The target is an aminoglycoside phosphotransferase domain-containing protein from Penicillium.

Target sequence: MTKFSSIAENLPDESVREMNFLDSSFFKEPSKSLPTPAQVRALSTDIHANPQPQPVVFEECEVFVKFGPYVTVAEAQCLWMIKRTFGNEIPVPEIFGWRVDEENYVFLYMELIQGQTLQDGWNELDS

Starting nanobody, numbered sequentially along the chain: DVQLVESGGGLVQPGGSLRLSCAASESGFWKYAVAWYRQGPGEQRELVAVIFGDGITLYADSVKGRFTISRDNAKNMVYLLMSNLRPEDTAVYYCNRILGGPWGQGTQVTVSS

Backbone model:
Amino acid sequence: MTKFSSIAENLPDESVREMNFLDSSFFKEPSKSLPTPAQVRALSTDIHANPQPQPVVFEECEVFVKFGPYVTVAEAQCLWMIKRTFGNEIPVPEIFGWRVDEENYVFLYMELIQGQTLQDGWNELDS
Amino acid sequence: DVQLVESGGGLVQPGGSLRLSCAASESGFWKYAVAWYRQGPGEQRELVAVIFGDGITLYADSVKGRFTISRDNAKNMVYLLMSNLRPEDTAVYYCNRILGGPWGQGTQVTVSS
Repeated sequence: MTKFSSIAENLPDESVREMNFLDSSFFKEPSKSLPTPAQVRALSTDIHANPQPQPVVFEECEVFVKFGPYVTVAEAQCLWMIKRTFGNEIPVPEIFGWRVDEENYVFLYMELIQGQTLQDGWNELDS
Repeated sequence: DVQLVESGGGLVQPGGSLRLSCAASESGFWKYAVAWYRQGPGEQRELVAVIFGDGITLYADSVKGRFTISRDNAKNMVYLLMSNLRPEDTAVYYCNRILGGPWGQGTQVTVSS
């Protein structure tokens, strides 16, 4: 099986509303769970007043959460494919999973990158 | 602020070709990895292709061999050359940095006989 065939056949199912990438570094400890959409929204401004909210950082578990009405699961699939294809050769955040809440807002959970050598990818997280 | 603007869409017959453009207003765009996505009627947005600053590319299986992503760093442009177009390629096409930013308006591609 070629790498392209494997990636295409195994692309994460975009219709799943609660995705955990169980082989990611976050879930090496099986008792861990991602912060809920409610926990994320509690640390941010009302999404109806600001449809492009600032990402939320959970420093304790080292998770960065990007969310909002314009966020898509396709972005998570992109990060997943890159990491699976290139590992650490390309400095992008590892994606841990996603959630789609009752209002169909998308929450992307990824590696928090801080205190490292400056990289171009770091600048792309500034939103 | 980096703004990305899609253009080049239109109406094309099956089997035809079309080149989409993704333009940035700021210098330094060449260092960002950029992805093309598309969203068909009633569908979720889906990944199409990725190009990295060094020119490495990735393609979704559905477009591999038919679409080519490329970049011209001197012009701050990323392109998507679409060949052998099919009706199922009909969608609004968007470009964005892989780590996200505001979505543009997109550019409509319609493949119809």

Every structure and binding effect here comes from computation, not measurement.

The first variant combines K31Q in CDR1 with I98R in CDR3. Binder K31 only grazes target N123, while I98 rests against the target helix at C78 and I82. This binder should hold the target far less avidly than the baseline, which is the starting design, and it has no reliable predicted pose. Forcing a charged arginine onto a nonpolar patch is the likely problem, though K31Q could contribute.

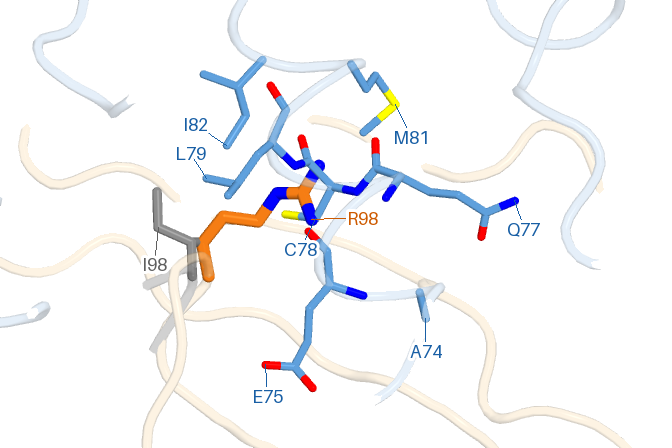
I98R is overlaid on the earlier pose near target C78, L79 and I82, with the old side chain gray, the new one orange and target residues blue. In every panel, a dashed line is a polar contact in that particular model; some don't hold up in repeat predictions, and the text doesn't count them.

Next come A35Y, F52M and L58V. A35 lightly touches target C78, and in CDR2, F52 covers target I82, F86 and I90 while L58 lies across M81, I82, T85 and F86. The predicted result for binding is a large loss, with no convincing placement on the target. A tyrosine may not fit where alanine sits, but the edits cannot be separated.

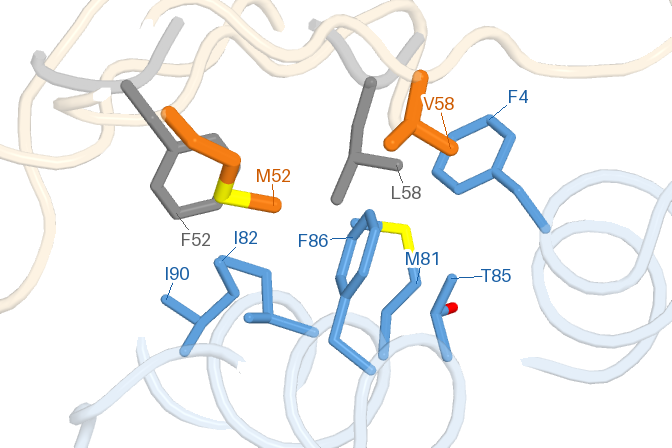
L58V and F52M are shown with target M81, I82, T85, F86 and I90.

L58D alone changes the leucine that meets target M81, I82, T85 and F86. Its predicted effect on binding is strongly detrimental, and the complex becomes uncertain. In this background, the mostly greasy patch apparently cannot accommodate a short, charged replacement.

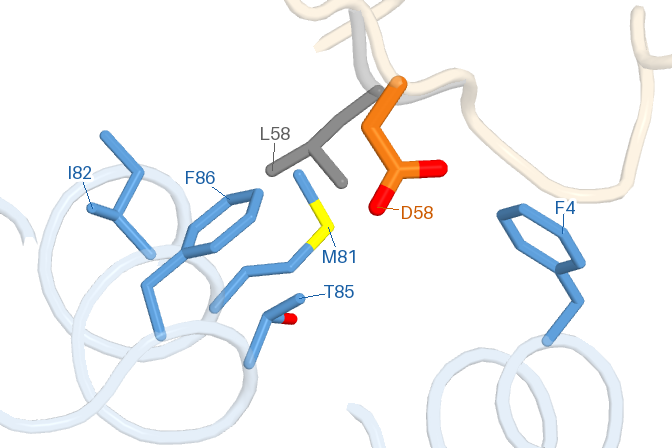
L58D is overlaid on the earlier pose beside target M81, I82, T85 and F86.

Another variant carries Y32H, L99M and G100T. Y32 skims target N123, L99 nestles against target L79, P93 and L125, and G100 just reaches target K66 and E75. Predicted affinity drops sharply, and no dependable pose emerges. Losing the tyrosine or restricting the flexible glycine could each be responsible.

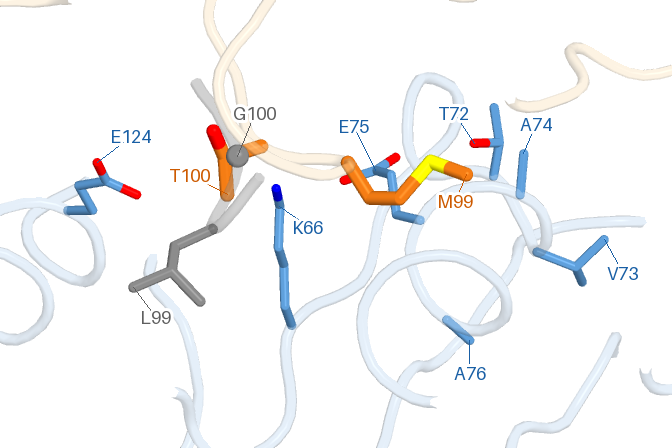
L99M and G100T are superimposed on the earlier pose near target K66 and E75.

Y32R and F52W alter the tyrosine that brushes target N123 and the phenylalanine on target I82, F86 and I90. With both in the sequence, affinity is expected to be much lower. There is no trustworthy pose to inspect, but tryptophan may be too bulky for that patch, or arginine poorly suited to position 32.

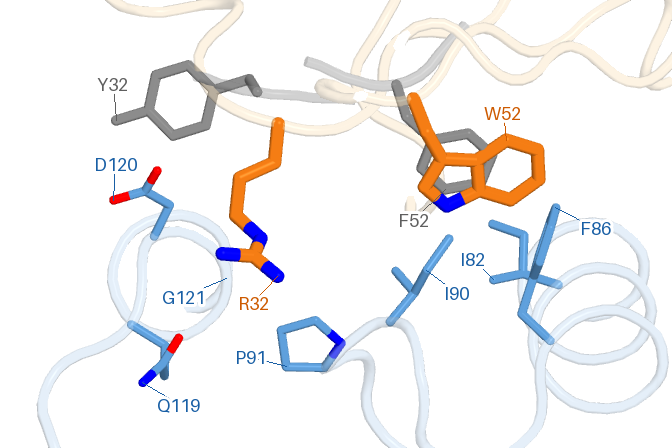
F52W and Y32R are placed on the earlier pose with target I82, F86, I90 and D120.

Y32F with G100V revisits two light contacts, Y32 with target N123 and G100 with target K66 and E75. This variant should bind less avidly than the baseline, and its placement is again uncertain. Valine, like threonine, branches close to the backbone and might strain CDR3. However, both of those edits come with a change at Y32, so the cause stays open.

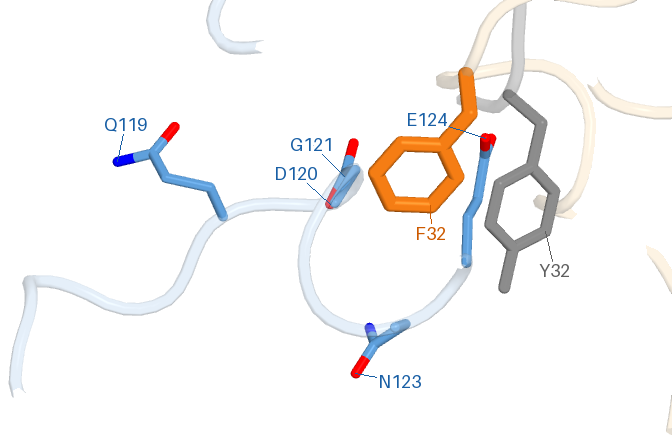
Y32F is overlaid on the earlier pose near target D120, N123 and E124.

Still on the starting design, F52M, L99M and G100R change the residues facing target I82/F86/I90, L79/P93/L125 and, loosely, K66/E75, respectively. Computed binding comes out at rough parity, so the baseline stays. M52 keeps target I82 and I90 but loses F86. M99 makes a backbone hydrogen bond to target K66 and touches E75, L79, M110 and W122, while R100 leans on target W122. These contacts may offset the losses, and glycine is evidently not essential at position 100.

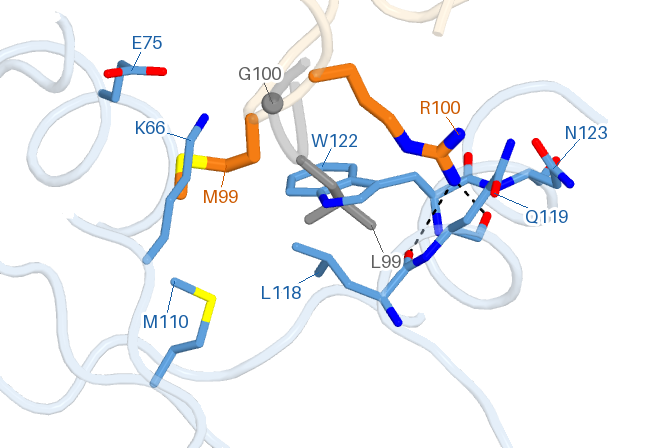
L99M and G100R are shown with target K66, E75, M110 and W122.

D54T edits a CDR2 aspartate that has no consistent target contact. The predicted effect on binding is strongly favorable, and this variant becomes the baseline. T54 meets target S127 and the pose shifts, with binder L99 gaining a backbone hydrogen bond to target K66 and binder I98 leaving target I82. Removing a charge that is costly to shield from water may let the binder settle differently, so the benefit could extend beyond the local contact.

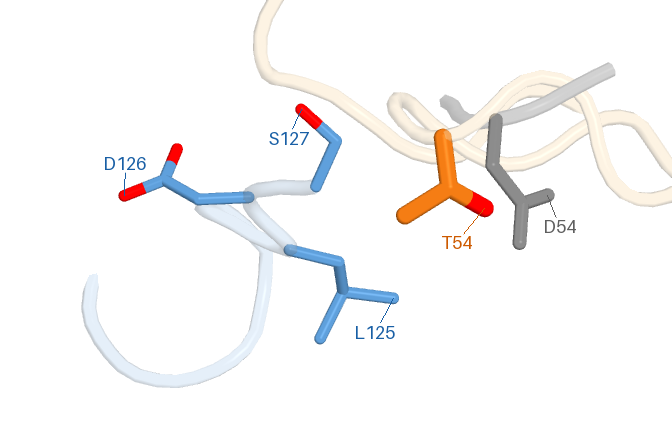
D54T is shown beside target L125, D126 and S127.

On that design come A33I and G101D. A33 grazes target N123 and L125, and G101 has no steady partner. Predicted affinity increases, and both edits carry forward. The pose shifts again, with I33 forming a backbone-to-backbone hydrogen bond to target W122 and D101 a salt bridge to target K66. Binder I98 also regains target I82, which binder L58 loses. Isoleucine may favor an extended backbone suited to that hydrogen bond, and aspartate complements lysine, but this variant cannot apportion the gain.

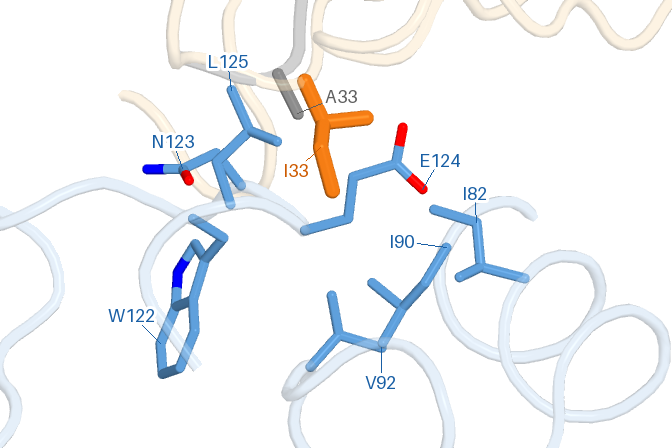
A33I is shown among target I82, I90, W122 and N123.

F52L with D101G replaces the ring now touching target I82, F86, I90 and E124 and reverts the aspartate paired with target K66. With these in place, expected affinity is about unchanged, and neither is kept. L52 holds target F86 and I90. The salt bridge and binder L99's hydrogen bond disappear, while binder V50, P102 and W103 pick up target C78, Q52 and T72, respectively, perhaps in compensation.

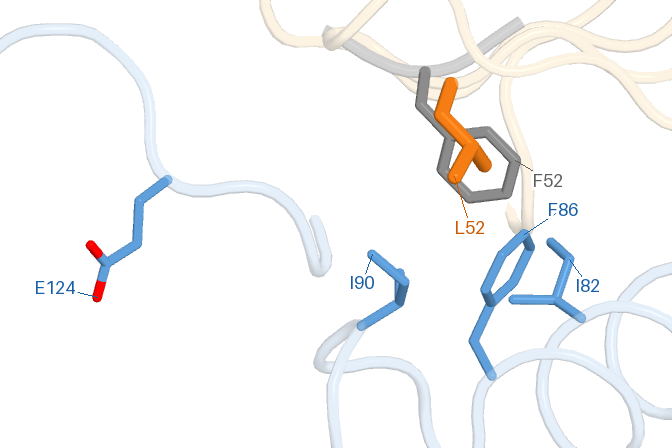
F52L, from the variant with D101G, is shown with target I82, F86, I90 and E124.

F52L by itself changes the same contact with target I82, F86, I90 and E124. It should bind about as avidly as the baseline, which stays. Leucine again covers target F86 and I90, with binder V50 reaching target C78 and binder L58 reaching target I82, so a smaller hydrophobe seems sufficient. The similar outcomes with and without D101 suggest that its salt bridge adds little net benefit here.

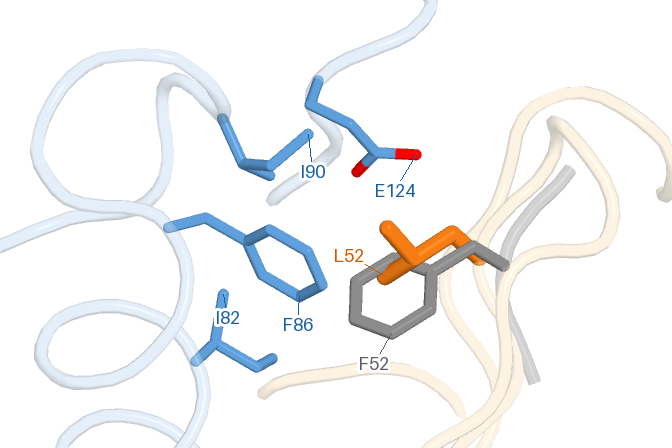
F52L alone is shown with target I82, F86, I90 and E124.

K31S shortens a lysine that, in the current baseline, lies against target N123. The computed result is a large loss of binding. Serine only skims target N123 and E124, and binder D1 loses its contact with target Q119. Lysine's reach, or its positive charge near the target's acidic residues, may matter, although these modest contact changes hardly explain the size of the loss.

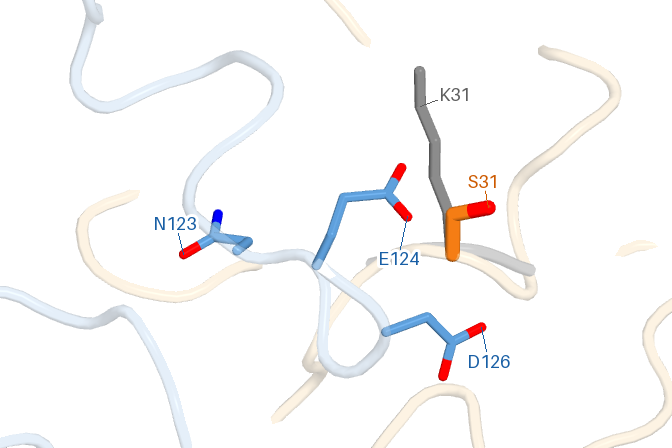
K31S is shown near target N123, E124 and D126.

I56D replaces a CDR2 isoleucine that now only brushes target F86. Its predicted effect on binding is essentially neutral, and the baseline stands. D56 makes glancing contact with target T2, K3 and F86, suggesting a rim position where a charge can stay hydrated.

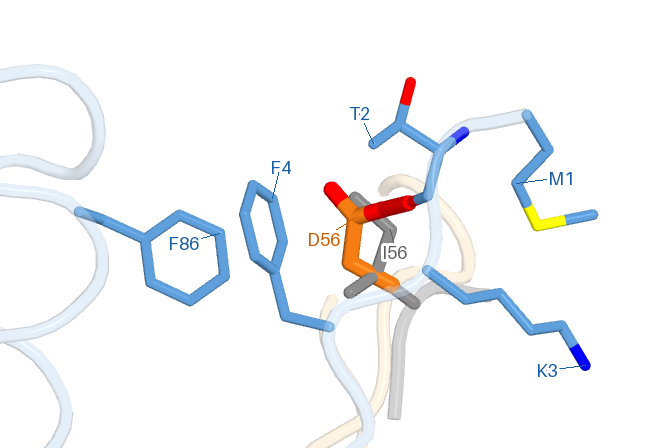
I56D is shown with target T2, K3 and F86.

F52L, I56D and L58D now come together. In the baseline, F52 touches target I82, F86, I90 and E124, I56 grazes target F86, and L58 retains only target M81. Predicted affinity increases, making this the new baseline. L52 sits on target F86 and I90, and D56 on F86. D58 hydrogen-bonds to target T85 while contacting M81 and F86. Binder L47 adds target L11 and Q77, and binder V50 adds target C78.

Compare the large predicted loss from L58D on the starting design. After the pose shifts, leucine has less packing to give up, and aspartate may be better placed to accept threonine's hydrogen bond. The neighboring edits could also enable it, so the gain belongs to the combination.

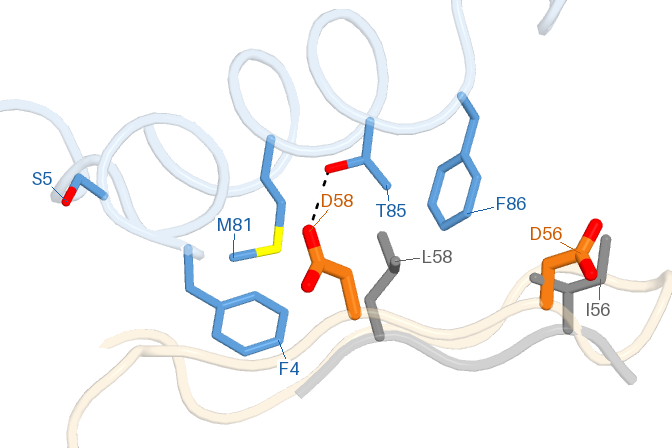
L58D and I56D are shown with target M81, T85 and F86.

Y32D swaps out a tyrosine that lightly touches target W122 and N123. Once it is in, affinity is expected to stay about the same, and the edit is not retained. D32 has no persistent target contact, so the ring appears dispensable in this pose.

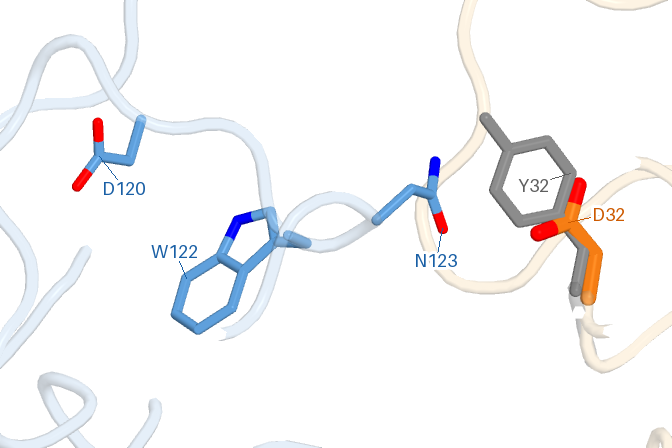
Y32D is shown near target D120, W122 and N123.

K31S, V50K and I98W change a lysine grazing target N123 and S127, a valine on target C78 and I82, and an isoleucine on target I82 and W122. This binder should bind far less avidly than the baseline, and it yields no credible pose. A buried lysine and an oversized tryptophan are plausible causes, but K31S is already damaging by itself in an earlier background.

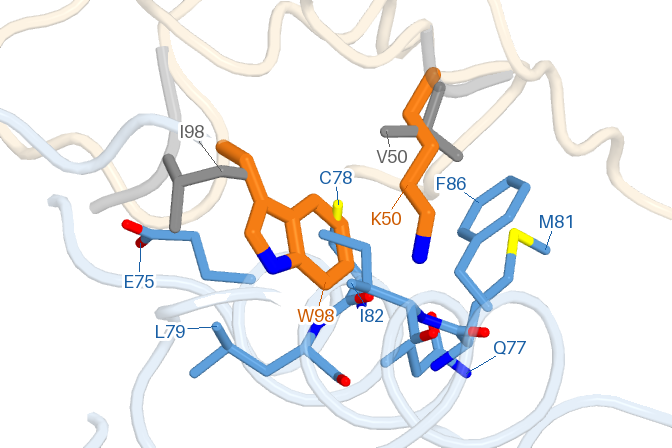
I98W and V50K are overlaid on the earlier pose near target C78, L79, M81 and I82.

The best design overall carries A33I, F52L, D54T, I56D, L58D and G101D. It has a confidently modelled interface and is predicted to bind far better than the start.

Final sequence: DVQLVESGGGLVQPGGSLRLSCAASESGFWKYIVAWYRQGPGEQRELVAVILGTGDTDYADSVKGRFTISRDNAKNMVYLLMSNLRPEDTAVYYCNRILGDPWGQGTQVTVSS

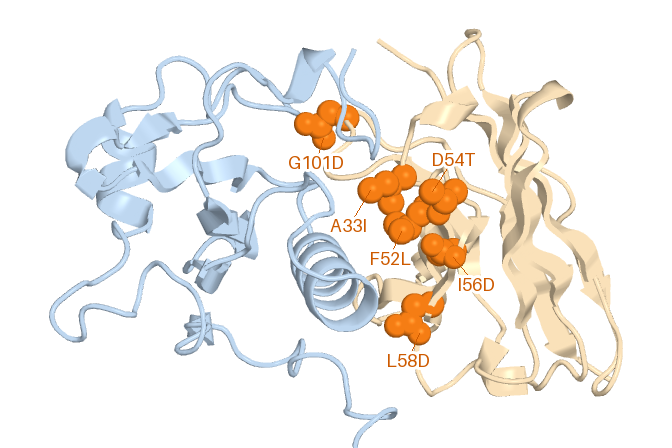
The whole final complex is shown with the target pale blue, the binder pale orange and side chains that differ from the start as orange spheres.

For this target, the predictions favor moderately sized hydrophobic side chains over the target's C78, M81, I82, F86 and I90, supplied by binder L47, V50, L52 and I98. Binder L99 fills the neighboring target patch of L79, P93, M110, L118 and W122, and framework Y37 and W103 rest on target A74 and E75. Polar contacts surround this packing: binder D58 with target T85, the binder's L99 backbone and D101 with target K66, and binder Q44 and W103 with the target backbone at E14 and Y70. The clearest single preferences are threonine over aspartate at binder position 54 and lysine over serine at 31. Isoleucine at 33 is supported only as part of a pair, and positions 32 and 56 tolerate aspartate in the later designs.

The predictions disfavor variants that put charge or large rings against target C78 and I82 from binder positions 35, 50 or 98, though that evidence comes from combined edits. They favor aspartate at 58 only in the shifted pose alongside L52 and D56, so avoid carrying that edit into another background on its own.